# Reviewing a minibinder against a CGNR zinc finger protein

The target was a zinc finger CGNR domain-containing protein from Nocardiaceae, possibly a single domain of the full protein. Its binding site combined a helical face, neighboring strands and a cysteine-containing loop.

Target sequence: MDWNWLGDHFALDVVNTVQLQRGTYVELIASAADLQEWAGLQGARVPETIPADADVDRFRLTRDHMLTLLRAVASDMEVPGDSVDHIDDIARRHPVTRRLDLGGGGGVGHVVGTSDPVDAIRARAASAVIDLLNGPDRARLSLCDAPRCGQLFLQDRPNQQWCCSACGNRARAARHHAKEKRGS

The starting design, a helical minibinder of 67 residues: GILEELRETMDYIRNHPEAVLPYYHAMHLIRMLLAADISGEDRQIVEDLAAENARLYKAHLARRAAQ

The binder's second helix ran across the site, from target Val18 and Tyr25 past Arg71 to Met77 and Asp145. Its first helix reached target Arg148, and its third lay beside target Thr68, Pro80 and Asp82.

All structures and effects on binding described here came from predicting and scoring complexes, not from measurement. At each step, a script applied one or more swaps to the best design so far.

## The helical face and the edges of the site

Step 1 made the swap R64Y, and the design ranked far lower. On the binder's third helix, Arg64 had formed a salt bridge with target Asp82 and hydrogen bonds with Thr68 and Ser83. Tyrosine only rested against target Asp64 and His65. A neutral, rigid ring probably could not replace a flexible, charged side chain that served several polar partners.

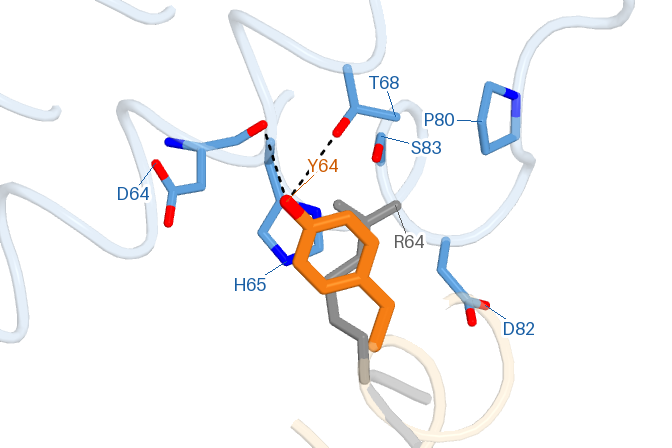
R64Y is shown with the old side chain in gray, the new one in orange, and target residues including Thr68, Asp82 and Ser83 in blue. In every panel, a dashed line is a polar contact in that particular model; the text counts only contacts that most of the models share.

Step 2 paired E5R with H28R and was predicted to be strongly deleterious. Binder Glu5 had hydrogen-bonded to the backbone of target Arg148, whereas Arg5 found no lasting partner. Binder Arg28 made a salt bridge with target Asp145 but lost histidine's contacts with Leu143 and the Cys144 backbone. The binder also shifted, and its Glu8 lost a salt bridge to target Arg148. Neither swap could be blamed alone.

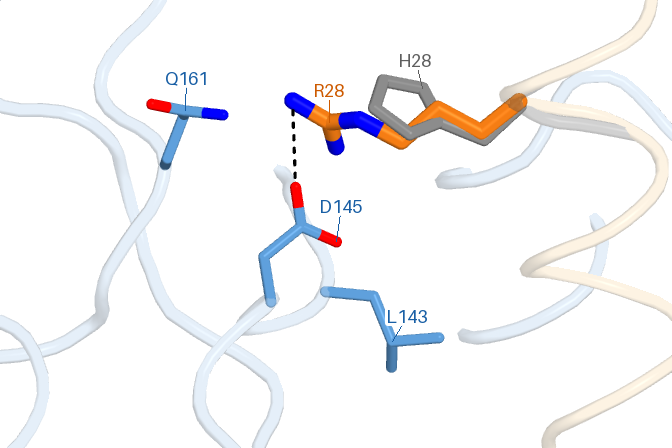
H28R is shown near target Leu143, Asp145 and Gln161, with the old binder laid onto the new pose.

With R31Y in step 3, the design was inferior by the score. Arg31, on the binder's second helix, had touched and hydrogen-bonded to target Ser75. Tyrosine made no steady contact, suggesting that the ring lacked arginine's flexible reach.

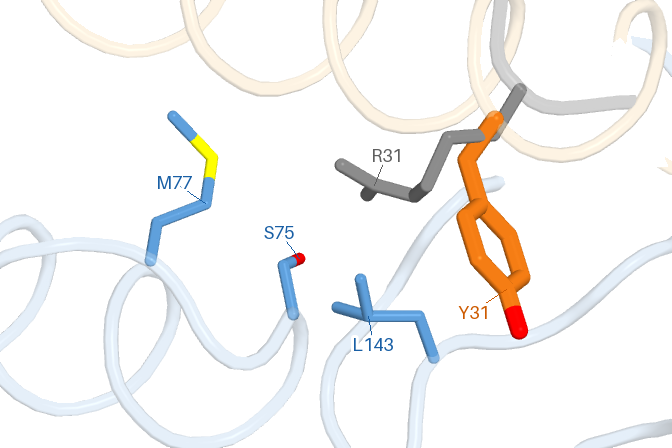
R31Y is shown beside target Ser75, Met77 and Leu143.

Step 4 combined V20K and L61F, which together ranked lower. Binder Val20 had sat against target Asp64 and Leu67, while lysine only grazed Asp64 and Thr68. Binder Phe61 lost leucine's contact with target Pro80, and the hydrogen bonds from binder Arg31 to target Ser75 and from binder Arg64 to target Thr68 disappeared. Looser packing at both edited sites may have contributed.

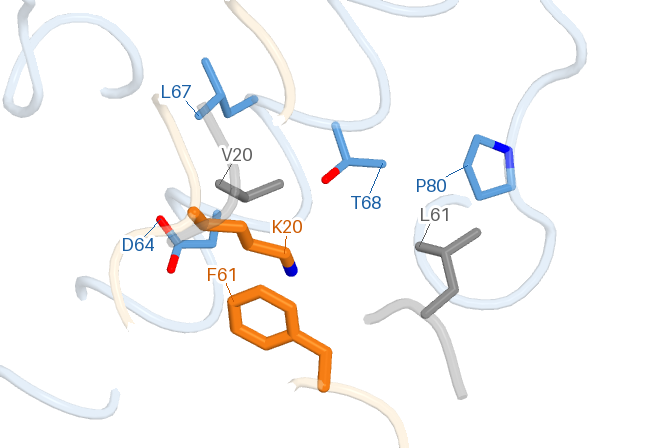
V20K and L61F are shown with target Asp64, Leu67, Thr68 and Pro80.

L61F alone, in step 5, was predicted to be harmful. This time phenylalanine still met target Pro80, although binder Arg31 again lost its hydrogen bond to target Ser75. The larger ring may have fitted less comfortably than leucine, but the contacts offered no clear explanation.

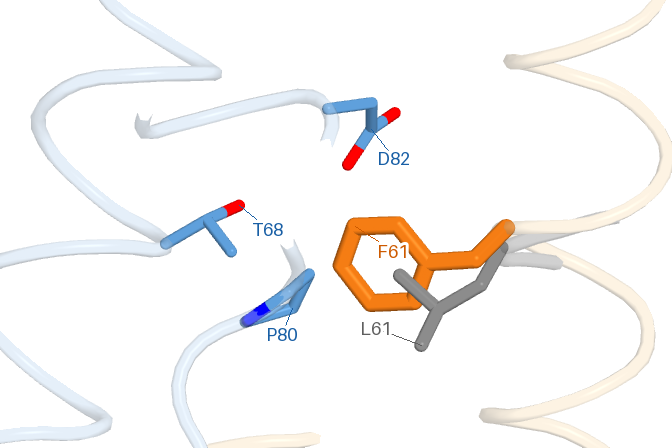
L61F is shown near target Thr68, Pro80 and Asp82.

## The central helix and its neighbors

Step 6 introduced L21A and R31S, and the result was far inferior by the score. Binder Leu21 had spanned target Val18, Gln19, Tyr25, Leu67 and Arg71, of which alanine reached only Val18 and Tyr25. Binder Ser31 had no stable partner. A new hydrogen bond from binder Tyr24 to target Thr68 apparently did not offset the shortening of both side chains.

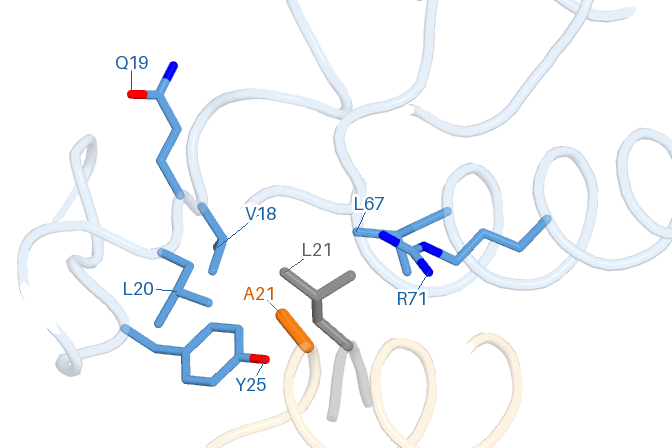
L21A is shown among target Val18, Gln19, Tyr25, Leu67 and Arg71.

In step 7, Y24E with H28R ranked lower. Binder Tyr24 had lain against target Thr68 and Arg71, while glutamate touched Arg71, Ser75 and Met77. Binder Arg28 bonded to the backbone of target Leu143 and Cys144 and paired with Asp145, and binder Tyr57 gained contacts with target Met77 and Glu78. However, binder Arg31 left target Ser75. These mixed changes did not single out a cause.

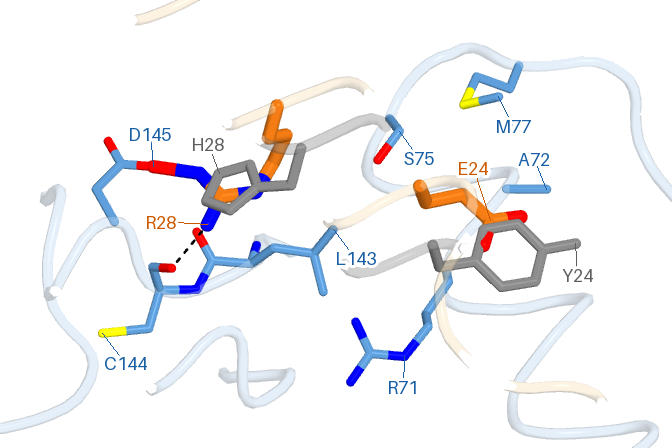
H28R and Y24E are shown with target Arg71, Ser75, Met77, Leu143 and Asp145.

Step 8, H28E with R31E, was predicted to be very harmful. The binder could not be placed with confidence, so no new contacts could be read. Repulsion was a plausible cause, since the swaps added negative charge to the stretch that had faced target Asp145.

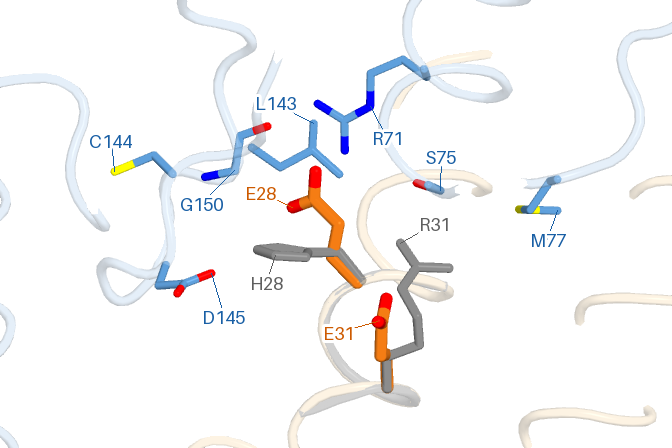
H28E and R31E are shown near target Ser75, Leu143 and Asp145, with the variant laid onto the earlier design's pose.

The swap in step 9, Y12Q, was predicted to be neutral and was not kept. On the binder's first helix, Tyr12 had leaned on target Tyr25, and glutamine instead hydrogen-bonded to the backbone of target Gly23 and Tyr25. Packing increased nearby, while binder His28 and Met32 lost contacts with target Asp145. The gains and losses may have cancelled.

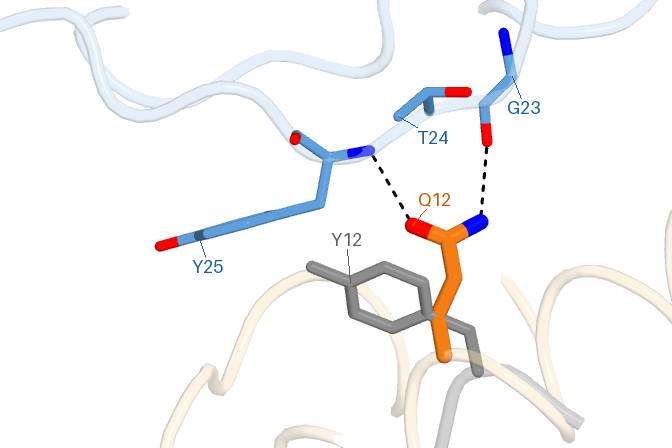
Y12Q is shown beside target Gly23, Thr24 and Tyr25.

Step 10 tried Y24D, which ranked about the same and was also set aside. Aspartate exchanged the ring's contact with target Thr68 for a salt bridge to Arg71, seemingly an even trade. Binder Tyr57 again engaged target Met77 and Glu78. Binder Arg31 lost its hydrogen bond to target Ser75, suggesting that this loss alone did not explain the earlier declines.

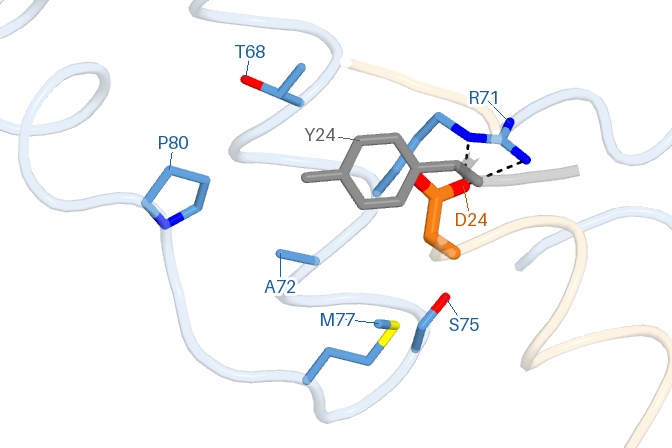
Y24D is shown with target Thr68, Arg71, Ser75 and Met77.

H25N, in step 11, ranked far lower. Binder His25 had rested on target Leu20, whereas asparagine hydrogen-bonded to target Tyr25 and Arg71. Meanwhile, binder His28 lost its bond to the target Cys144 backbone, and binder Met32 and Leu61 parted from target Asp145 and Pro80, respectively. The new local bonds seemed to come at the expense of the wider fit.

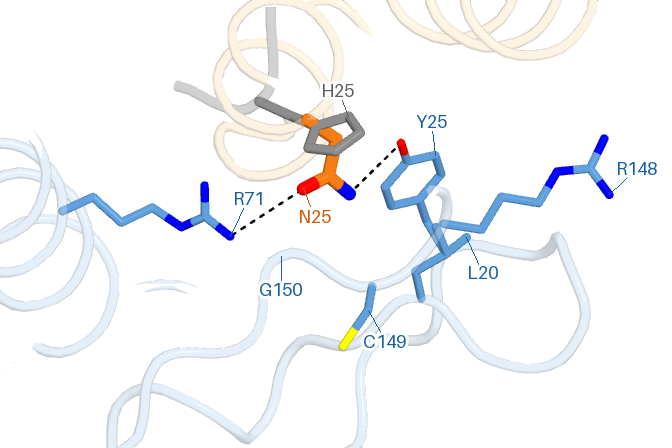
H25N is shown among target Leu20, Tyr25, Arg71 and Arg148.

Step 12 made H28F and was predicted to be deleterious. Phenylalanine lay against target Leu143, Cys144, Asp145 and Gly150, but had no ring nitrogens to reproduce histidine's hydrogen bonds to Cys144 and Asp145. Broader packing was probably a poor substitute for satisfying these polar groups.

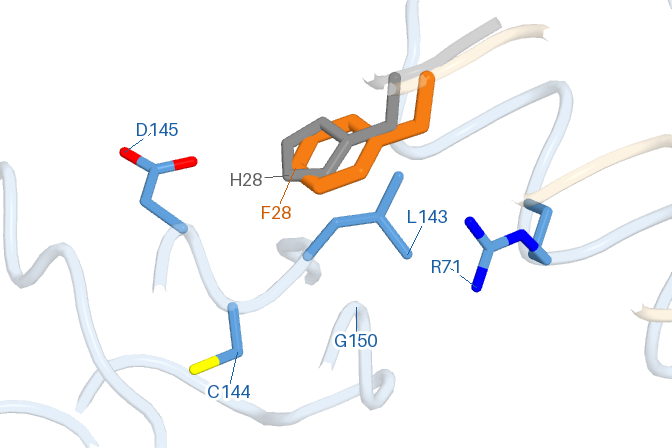
H28F is shown with target Leu143, Cys144, Asp145 and Gly150.

## The patch around target Ala72 and its flanks

Step 13 combined Y24F with M27Q and ranked far higher, replacing the starting sequence as the best design so far. Binder Phe24 retained packing with target Thr68 and Arg71 and extended it to Leu67, Ala72 and Met77. Binder Gln27 touched target Met77, as methionine had. Removing the hydroxyl may have let the ring settle into this largely nonpolar patch, although neither swap was tested alone.

Elsewhere, binder Arg31 now paired with target Asp145 instead of bonding to Ser75. Binder Tyr57 engaged target Met77 and Glu78, but it had also done so in steps 7 and 10 without an overall gain.

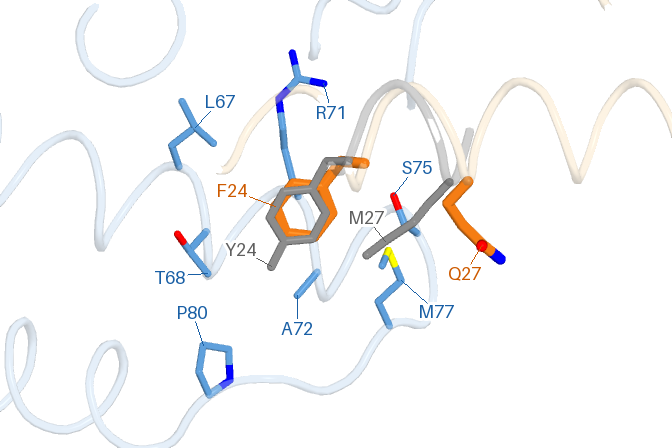
Y24F and M27Q are shown against target Leu67, Thr68, Arg71, Ala72 and Met77.

On this new background, E5Y and M32E in step 14 were predicted to be harmless, though they were not carried forward. Binder Tyr5 left target Arg148 and only brushed Leu20 and Gly23. Binder Glu32 scarcely reached target Asp145, where methionine had packed. The original contacts at these outer positions therefore seemed to contribute little.

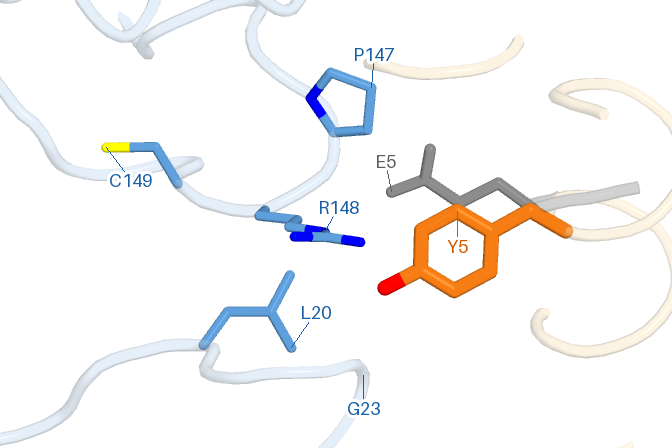
E5Y is shown near target Leu20, Gly23 and Arg148.

Step 15 brought F24G and R64P together and was far inferior by the score. Glycine left only glancing contacts in place of the ring's broad packing. Proline lost arginine's bonds to target Thr68, Asp82 and Ser83. Both residues also tend to destabilize helices, so the penalty may have included damage to the binder's fold.

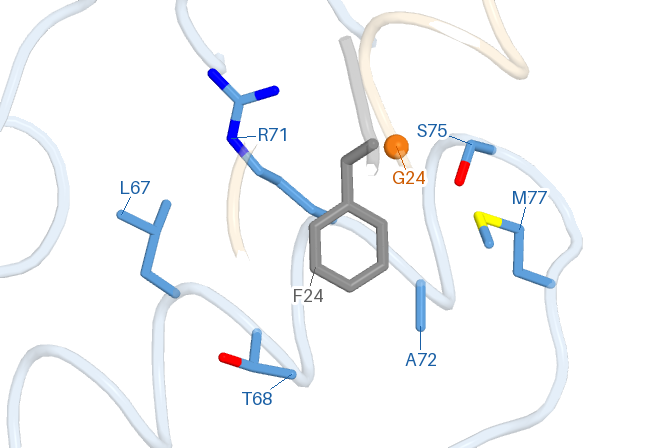
F24G is shown with target Thr68, Arg71, Ala72 and Met77.

## The strands and the cysteine-containing loop

In step 16, L21K with R31I was predicted to be harmful. Binder Lys21 kept leucine's contacts with target Val18 and Tyr25 and touched Leu67, but lost Gln19 and Arg71. Binder Ile31 gave up the salt bridge to target Asp145 and merely skimmed Ser75. Either the missing charge pair or a new charge among nonpolar neighbors could have been responsible.

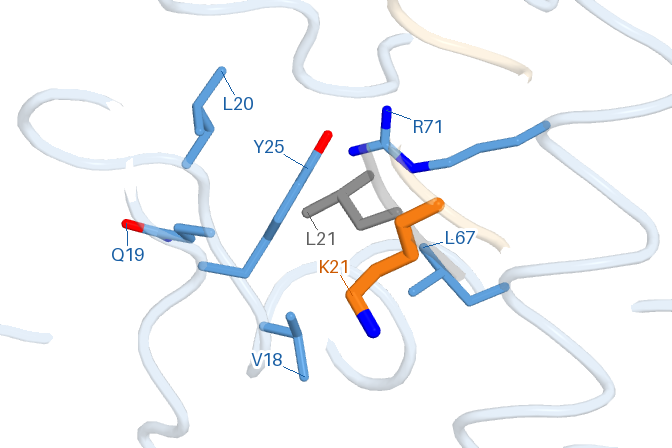
L21K is shown among target Val18, Gln19, Tyr25, Leu67 and Arg71.

Step 17 repeated H28F, now alongside binder Phe24 and Gln27, and it ranked lower. Histidine had hydrogen-bonded to target Asp145 and the backbone of Leu143 and Cys144, while phenylalanine only pressed against Asp145. The same outcome on both backgrounds strengthened the inference that histidine's hydrogen bonds mattered.

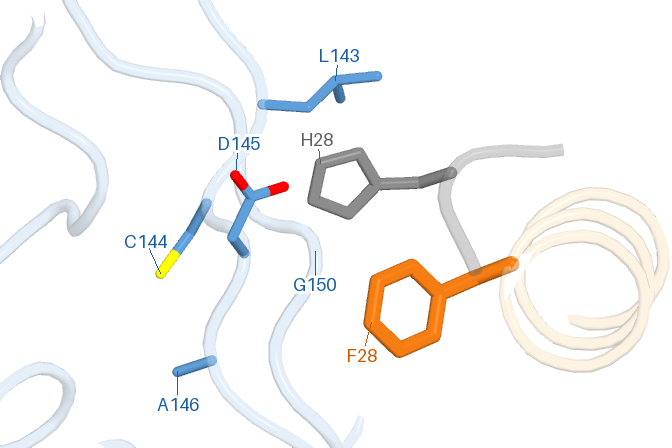
H28F is shown beside target Leu143, Cys144, Asp145 and Ala146.

Step 18 made H25Y, which was superior by the score and was kept. The binder's new Tyr25 preserved histidine's contact with target Leu20, added packing against Gly150 and hydrogen-bonded to the Arg148 backbone. The longer aromatic side chain probably helped by linking the target's strand and loop, which the short asparagine of step 11 had not done.

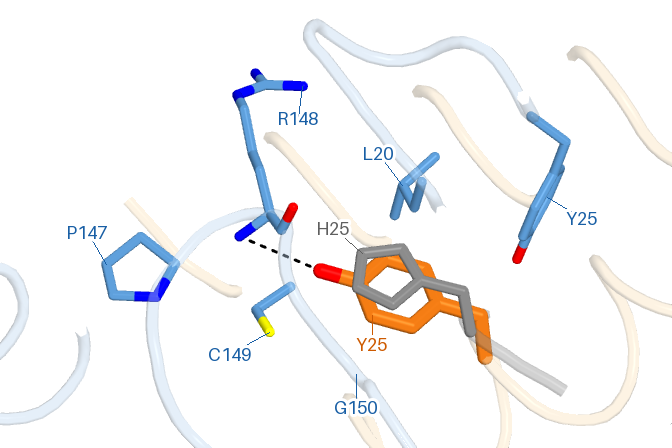
H25Y is shown with target Leu20, Arg148, Cys149 and Gly150.

## The interface as a whole

The best design overall carried Y24F, H25Y and M27Q. It ranked far higher than the start, and its interface was predicted with confidence.

Final sequence: GILEELRETMDYIRNHPEAVLPYFYAQHLIRMLLAADISGEDRQIVEDLAAENARLYKAHLARRAAQ

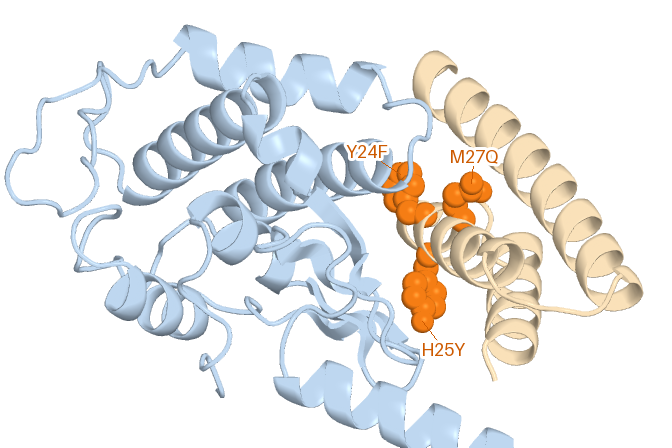
The final complex is shown with the target in pale blue, the binder in pale orange and the side chains changed by Y24F, H25Y and M27Q as orange spheres.

The predictions favored an interface carried by the binder's second helix. Phe24 covered the patch around target Ala72 and Met77, with Gln27 beside it, though their separate contributions remained unknown. Binder position 25 suited an aromatic ring with a hydrogen-bonding tip, and position 28 suited histidine, bonded to target Asp145 and the nearby backbone. Long, positive side chains were preferred at binder positions 31 and 64, facing target Asp145 and Asp82, respectively. Leucine was preferred to phenylalanine at binder position 61, while support for nonpolar Val20 and Leu21 came only from paired swaps.

Binder positions 5, 12 and 32 tolerated the swaps Y12Q and E5Y with M32E, although E5R was part of a strongly deleterious pair. The predictions argued against asparagine at binder position 25, phenylalanine at 28, tyrosine at 31 or 64, acidic residues together at 28 and 31, and glycine with proline at 24 and 64. Overall, they favored added packing that preserved the hydrogen bonds around target Cys144 and the salt bridge to target Asp82.